Student: How does a small helical protein grip a surface that mixes exposed strand backbone, greasy side chains and positive charges? The target is a ribbon-helix-helix domain-containing protein from Ignavibacteriota, and the binder is a 93-residue minibinder.

Target: MIKKIITTVLDPEVKDKLYKYSQENYIPAGKIVANSINEFNNSIKTNRDYKLKFNDFDRIKTETFNCSITEDLFKIVVELSTNLGISKRLLLREIITDFVTQKL

Starting binder: HNSNLTPEQELERIKRSVKERFEDIALVKGNWKKEKDKENKRLFKEELINVIEQAIAYANKKLGAKGATKKQKKLAKKVIKRLKKILKKVKAQ

Folding the sequences together gives this model.
């Protein structure tokens, strides 16, 4: 199995909630992130009117987050970020923040 | 809101995006350099190469964009040259 690391930034409260959920439910953080990527990828295929909540320079009071994902998911993130014209960091921040705040 | 920016607004947006992408490069480079686990260190190096390559692709897109001003093209060329130098050094390590 080929693994890749992704790095983004998250609001501290989002990062805390992600890790708390991971610990309480015995789900690796990387699997939670994988689920968020798959859900976003499926949703954007059926709805092309996506709007970013964050912009390239909105980094105040964020913390670094990284995890391992599969090469297949990494390629999806690269393709999505390229097509949307944003960095992987910004895309991952949007995806993970939405998933954590809306689904968890 | 739409991306109907004036040339000056577009140039400023590009400068900010470039700054953020260099900050991303610094972040991943830091992770790479401090990582002690051989496998994780390799994975961070691969991530760093990808972040640099995507920044180059972004700058190339802005260099070739329809309606790009002389200022925009000059900035994009400078950024590409700097990023390619960084990429070469990273790959050599």
């Amino acid at each position: 199995m080929i693994k890749k690391i992704i790095t983004t930034v998250l609001d501290p409260e989002v990062k805390d909630k992600l890790y708390k959920y991971s610990q309480e439910n015995y789900i690796p953080a990387g699997k939670i992130v994988a689920n968020s990527i798959n859900e976003f990828n499926n949703s954007i295929k059926t709805n092309r009117d996506y709007k970013l909540k964050f912009n390239d320079f909105d980094r105040i009071k964020t913390e670094t987050f990284n995890c391992s994902i599969t090469e297949d998911l990494f390629k999806i993130v690269v393709e999505l970020s390229t097509n949307l014209g944003i960095s992987k960091r910004l895309l991952l921040r949007e995806i993970i923040t939405d998933f954590v705040t809306q689904k968890l | 809101h739409n991306s109907n920016l004036t040339p000056e607004q577009e140039l400023e947006r590009i400068k900010r995006s470039v700054k953020e992408r260099f900050e991303d490069i610094a972040l991943v480079k830091g992770n790479w350099k401090k990582e002690k686990d051989k496998e994780n260190k390799r994975l961070f190096k691969e991530e760093l190469i990808n972040v640099i390559e995507q920044a180059i692709a972004y700058a190339n897109k802005k260099l070739g964009a329809k309606g790009a001003t002389k200022k925009q093209k000059k900035l994009a060329k400078k950024v590409i040259k700097r990023l390619k130098k960084i990429l070469k050094k990273v790959k050599a390590q």

Tutor: It has to repay the cost of stripping water from each polar group it covers, while fitting the nonpolar patches. This binder approaches with its first two helices. All structures and binding changes here come from a computer model judging predicted interfaces, not from measurement. Each mutant is compared with the parent, the best design so far.

Student: What happens with binder edits R16M and N31Q together?

Tutor: The mutant is predicted to bind much more weakly, with no reliable pose. Both positions are in helix 1: R16 rests against target F57, while N31 only grazes target T7, T64 and N66. Either edit could be responsible.

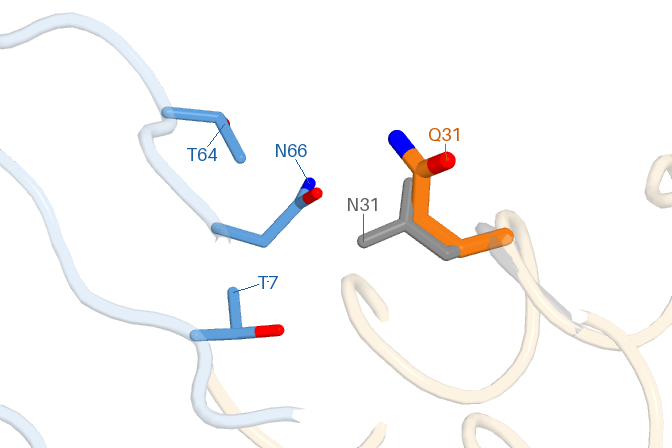
N31Q is overlaid on the parent's pose near target T7, T64 and N66, with the old side chain gray, the new one orange and target residues blue. These views use one predicted model apiece and draw its polar contacts as dashes; the discussion ignores those that don't recur across predictions.

Student: And N31Y with N40M?

Tutor: Predicted binding is far weaker, and the placement is uncertain. N40, in helix 2, just brushes target I5. Both asparagines are peripheral, so their contacts do little to explain the loss.

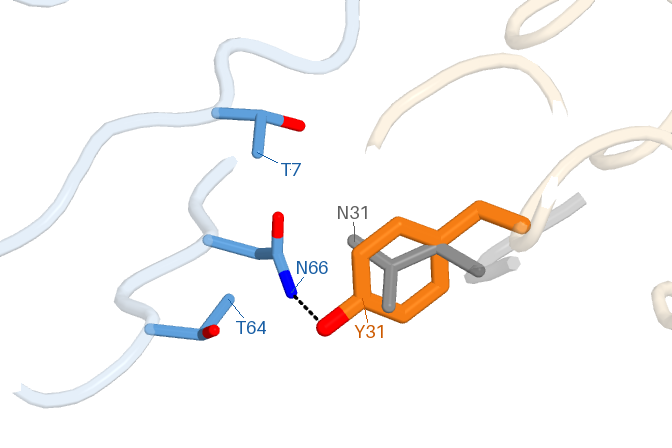
N31Y is shown with target T7, T64 and N66.

Student: What about F44Y?

Tutor: It is predicted to bind more weakly. In helix 2, F44 lies against target I5 and N66. Tyrosine keeps the I5 contact but hydrogen-bonds to N66 instead of packing on it. That bond may not repay the cost of pulling a hydroxyl out of water.

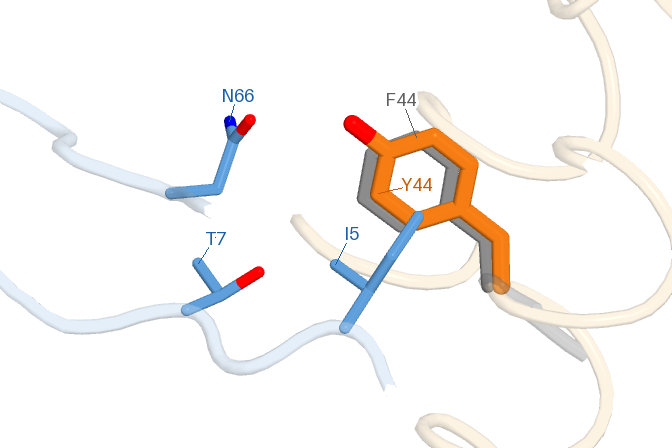
F44Y is shown with target I5, T7 and N66.

Student: How do R16F and E47I fare?

Tutor: Together they give much weaker predicted binding and no dependable pose. E47, in helix 2, lies along target strand residues I5, I6 and T7, hydrogen-bonding to T7's side chain and backbone. Isoleucine cannot make those bonds, though replacing R16 beside target F57 may also matter.

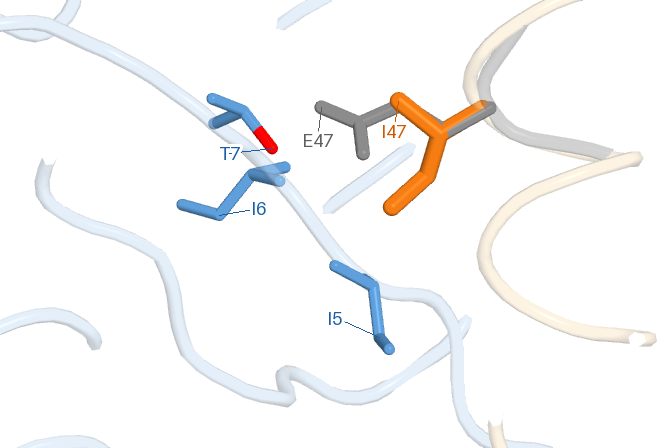
E47I is overlaid on the parent's pose beside target I5, I6 and T7.

Student: What does E20S do?

Tutor: This mutant is predicted to bind more tightly and becomes the parent. In helix 1, E20 packed against target F57 and formed salt bridges with target R59 and R89. Serine hydrogen-bonds to both arginines and the target's D56 backbone, while its own backbone bonds to R59. Elsewhere, binder E47 gains a salt bridge to target K88, and binder L27 leaves target T7. A shorter polar side chain may let the helix settle closer.

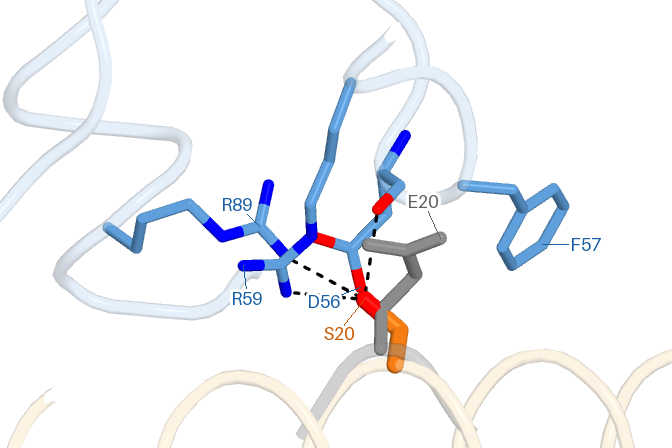
E20S is shown with target D56, F57, R59 and R89.

Student: And N40K?

Tutor: Predicted binding is essentially unchanged, so the parent stays. Lysine, like asparagine, only skims target I5, which suggests room for polar variation at this edge.

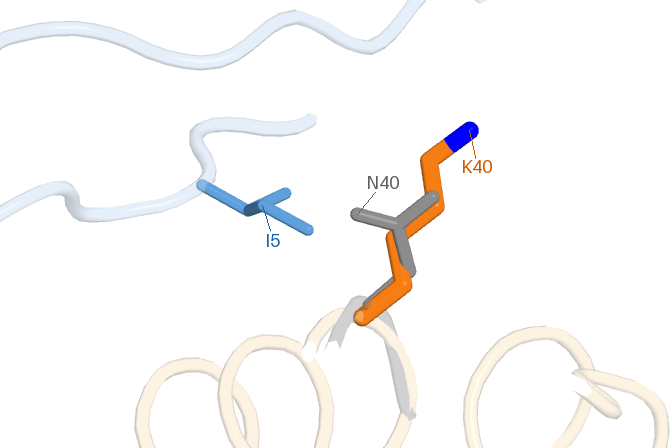
N40K is shown beside target I5.

Student: What about Q54H?

Tutor: The model predicts much weaker binding and cannot place the binder with confidence. Q54, in helix 2, hydrogen-bonds to target S81 and the backbone of target K88. Histidine is polar too, but its rigid ring probably cannot reach the same partners.

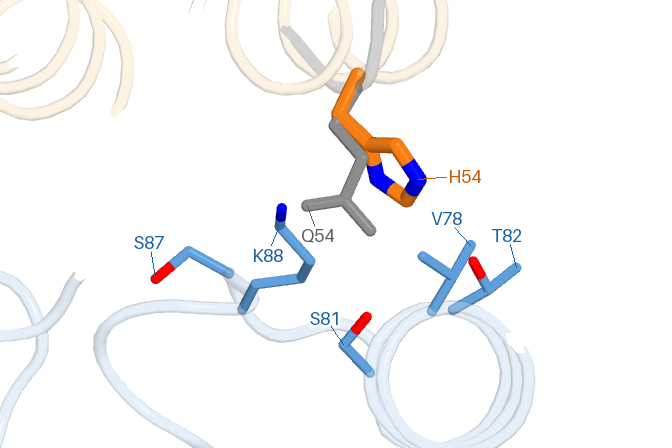
Q54H is overlaid on the parent's pose among target V78, S81, T82, S87 and K88.

Student: And Q54M?

Tutor: It too is predicted to bind far more weakly, without a settled pose. Methionine is about as long and flexible as glutamine but lacks the amide, so reach alone seems insufficient at target S81 and K88.

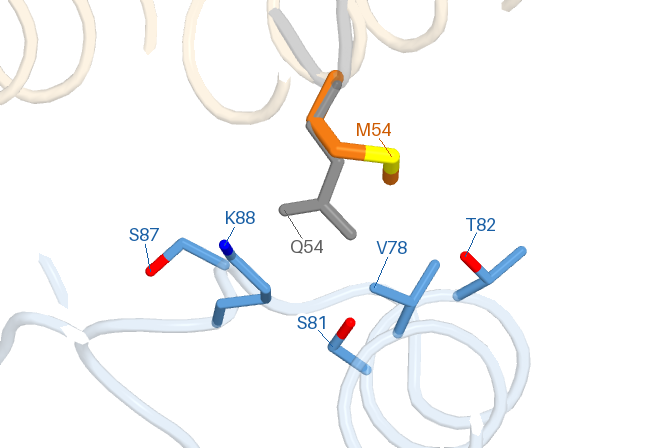
Q54M is overlaid on the parent's pose among target V78, S81, T82, S87 and K88.

Student: What happens when N31Y is paired with L43K?

Tutor: Predicted binding weakens sharply, and no trustworthy pose emerges. L43, in helix 2, covers target I5, a nonpolar neighbour that a charged lysine would suit poorly. But N31Y, near target T64 and N66, was also in an earlier weakened pair and has not been tried alone, so the cause stays open.

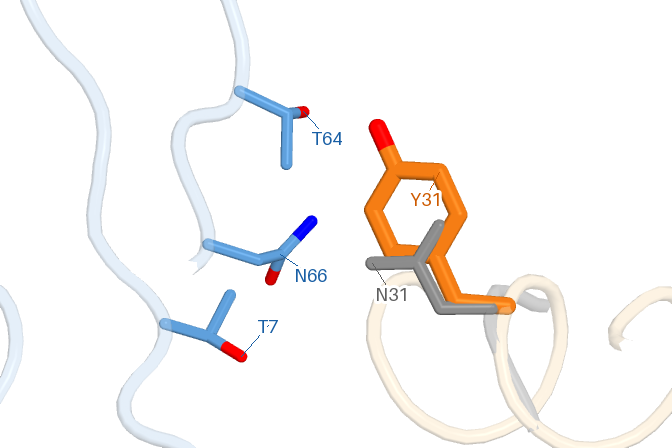
N31Y is overlaid on the parent's pose near target T7, T64 and N66.

Student: How about E46R with E47A?

Tutor: That mutant is predicted to bind much more weakly, with its position unresolved. The helix 2 glutamates form salt bridges, E46 with target K4 and E47 with target K88. Arginine would put like charges together, and alanine gives up both a bridge and the bond to the target's T7 backbone. Their effects cannot be separated.

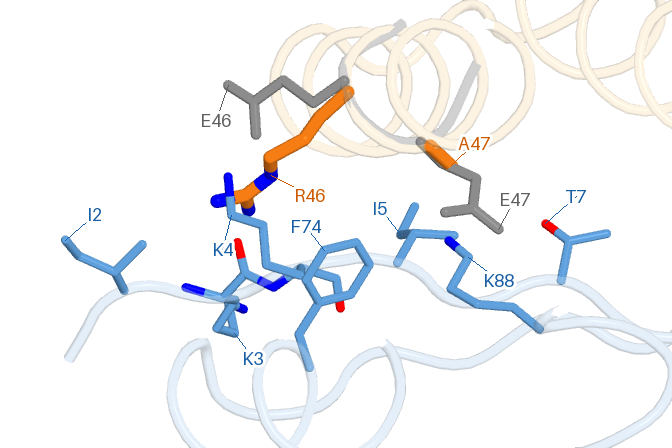
E46R and E47A are overlaid on the parent's pose near target K4, I5, T7, F74 and K88.

Student: And L27F with E47F?

Tutor: Far weaker binding is predicted, again with no clear pose. L27, in helix 1, sits against target T64, where a ring might crowd. Phenylalanine at 47 cannot replace glutamate's bonds to target T7 and K88. Every E47 replacement so far has come with a second edit, so its importance is an inference.

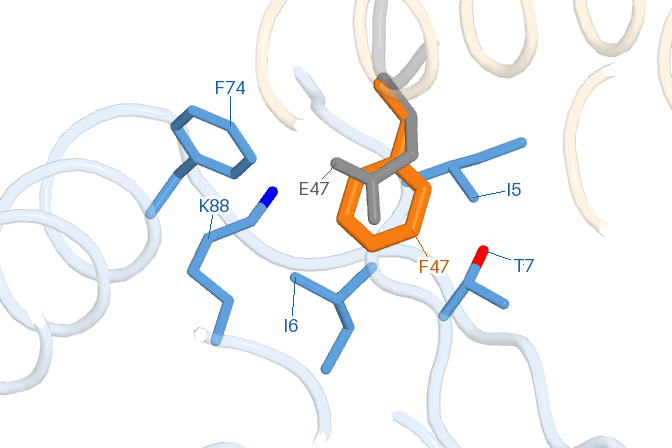
E47F is overlaid on the parent's pose near target I5, I6, T7, F74 and K88.

Student: What does N50H do?

Tutor: It is predicted to bind much more weakly. N50, in helix 2, touches target F74 and hydrogen-bonds to target K88. Histidine packs against target F74, V78 and K88 but loses the hydrogen bond. Wider contact apparently does not make up for losing that polar pairing.

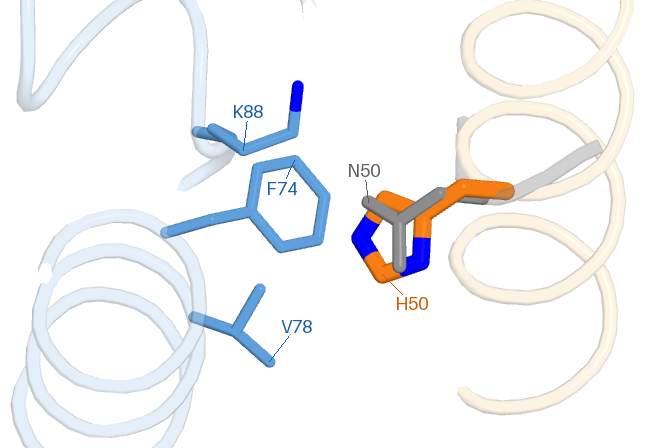
N50H is shown with target F74, V78 and K88.

Student: What about R21N?

Tutor: Predicted binding is much weaker, and the pose becomes unreliable. R21, in helix 1, lies against S87 in a target loop. Asparagine may be too short to preserve that fit.

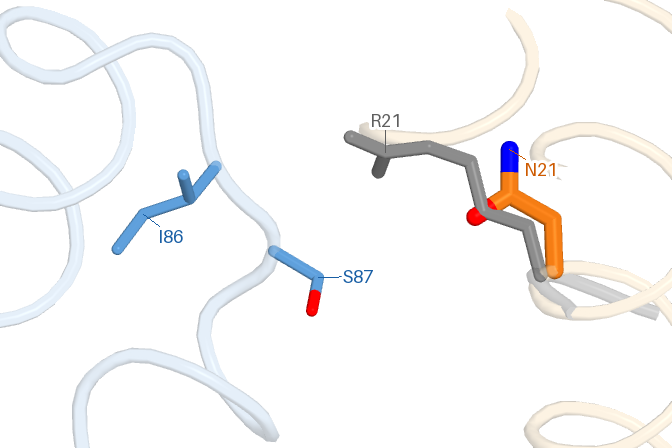
R21N is overlaid on the parent's pose beside target I86 and S87.

Student: And S20D with K77R?

Tutor: The pair is predicted to bind about as well as the parent and is not kept. Aspartate trades serine's bonds to target D56 and R59 for a hydrogen bond to target S87, a salt bridge to target R89 and packing on target L90. Binder L27 and Q54 gain contacts, but binder R16 leaves target F57, and binder E23 and D24 lose their bridges to R59. Gains and losses may cancel. Position 77, in helix 3, has no lasting target contact either way.

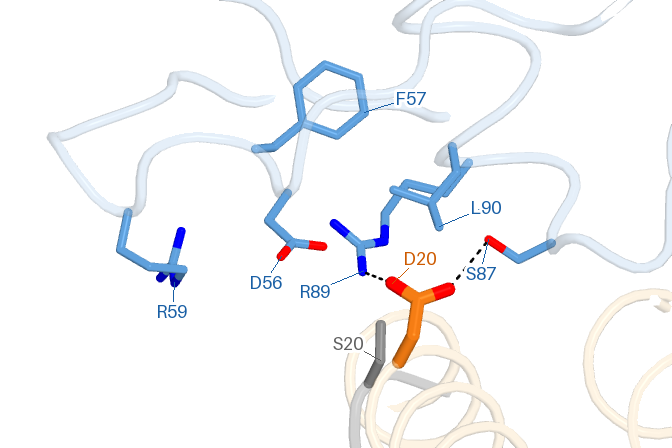
S20D is shown with target D56, F57, R59, S87, R89 and L90.

Student: How does R21A fare?

Tutor: Much weaker binding is predicted, with no secure placement. Alanine removes most of the side chain that meets target S87, consistent with a need for reach.

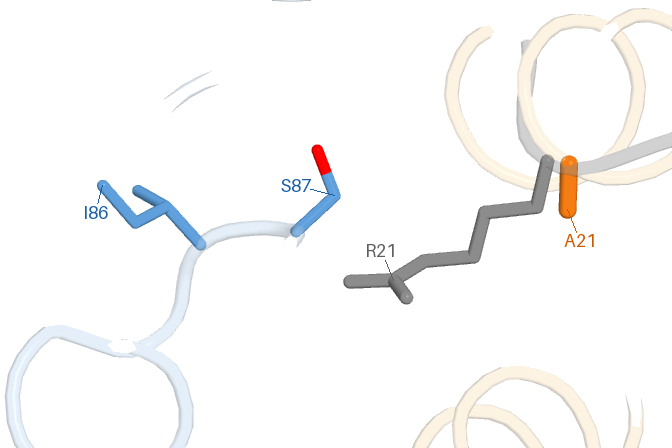
R21A is overlaid on the parent's pose beside target I86 and S87.

Student: And Q54Y?

Tutor: The mutant is predicted to bind far more weakly and has no convincing pose. Tyrosine can hydrogen-bond, but from the end of a bulky ring. Together with histidine and methionine, it suggests that target S81 and the K88 backbone need an amide on a flexible arm.

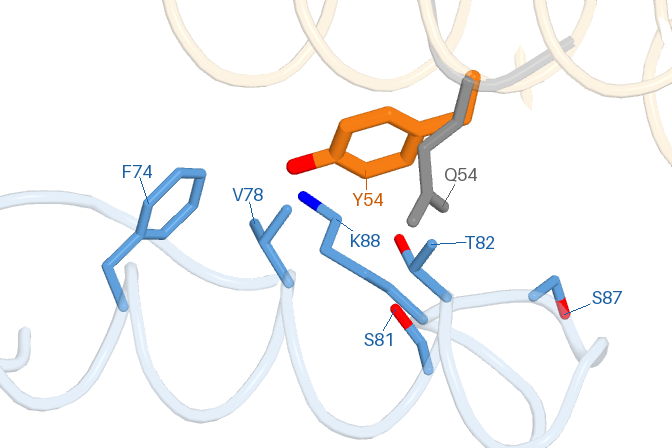
Q54Y is overlaid on the parent's pose among target F74, V78, S81, T82, S87 and K88.

Student: What about R21Y?

Tutor: Predicted binding drops steeply, leaving the pose in doubt. Tyrosine is large, so size alone does not satisfy this position. Arginine's flexible length or its charge may matter, although the contact with target S87 does not fully explain such sensitivity.

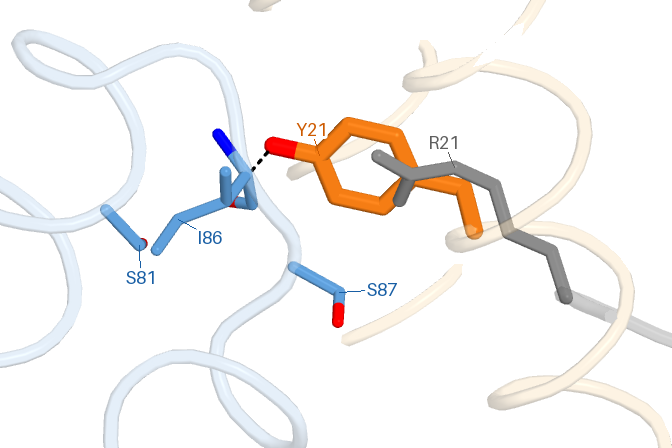
R21Y is shown with target S81, I86 and S87.

Student: What happens with S20D and V51N?

Tutor: This mutant is predicted to bind more tightly, and both edits pass into the new parent. D20 hydrogen-bonds to target S87 and forms a salt bridge with target R89. In helix 2, V51 hardly reached target K88, whereas asparagine hydrogen-bonds to it. Binder R21 gains a bond to the target's I86 backbone, binder E23 pairs with R89, and binder L27 returns to target T7, while binder D24 and E47 lose their salt bridges. S20D was neutral alongside K77R, which hints that N51 helps, but V51N was never tried alone.

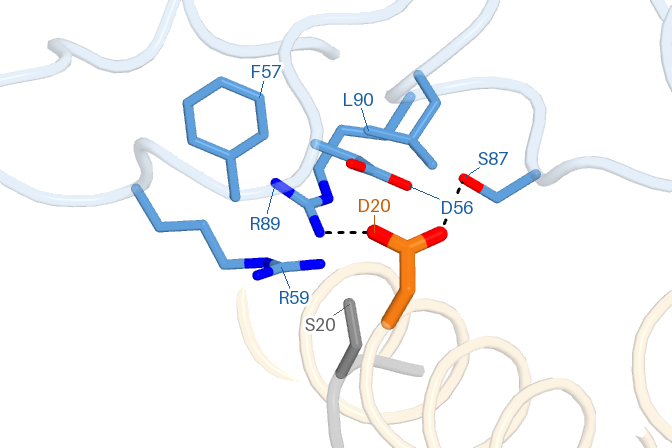
S20D is shown with target D56, F57, R59, S87, R89 and L90.

Student: And D24E?

Tutor: Tighter binding is predicted, and the edit is kept. In helix 1, D24 simply rested against target R89. Glutamate retains that contact and hydrogen-bonds to the backbone of target K88 and R89, while binder Q54 gains a bond to K88. The charge is the same, so the extra methylene probably brings the carboxylate within reach of the backbone.

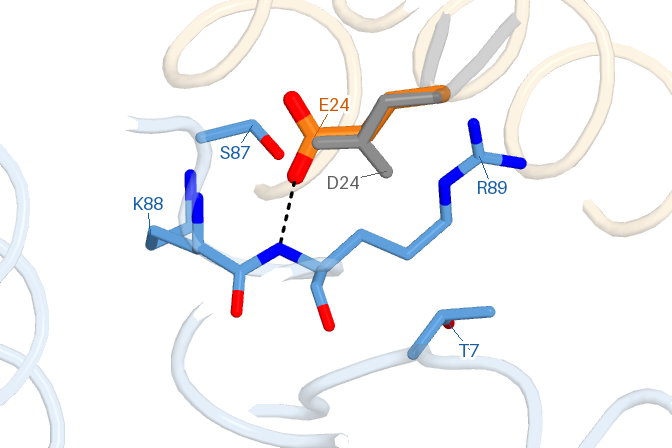
D24E is shown with target T7, S87, K88 and R89.

Student: Which design is best overall?

Tutor: That last mutant, which carries E20D, D24E and V51N relative to the start. It is predicted to bind much more tightly than the starting binder, with a confidently modelled interface.

Final binder: HNSNLTPEQELERIKRSVKDRFEEIALVKGNWKKEKDKENKRLFKEELINNIEQAIAYANKKLGAKGATKKQKKLAKKVIKRLKKILKKVKAQ

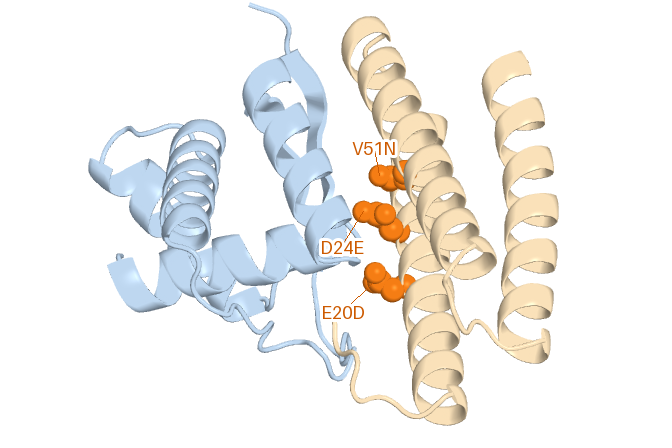
The final complex shows the target in pale blue and the binder in pale orange, with side chains that differ from the start as orange spheres.

Student: So what does this target want from a binder?

Tutor: The predictions favor polar side chains of the right length around target I86 to R89. On the binder, that means a short residue at 20, here aspartate, glutamate at 24 to reach the backbone, and arginine at 21. Asparagines at 50 and 51 meet target K88, and glutamine at 54 links it with target V78, S81 and T82.

Along the target's strand, they favor keeping nonpolar L43 and F44 over I5, with binder E46 facing K4 and binder E47 bonding to T7, though only F44 was edited alone. They argue against a hydroxyl on the ring at 44, histidine at 50, rings or methionine at 54, and short or aromatic replacements at 21. Extra bulk appears to be a poor trade for a well-placed hydrogen bond.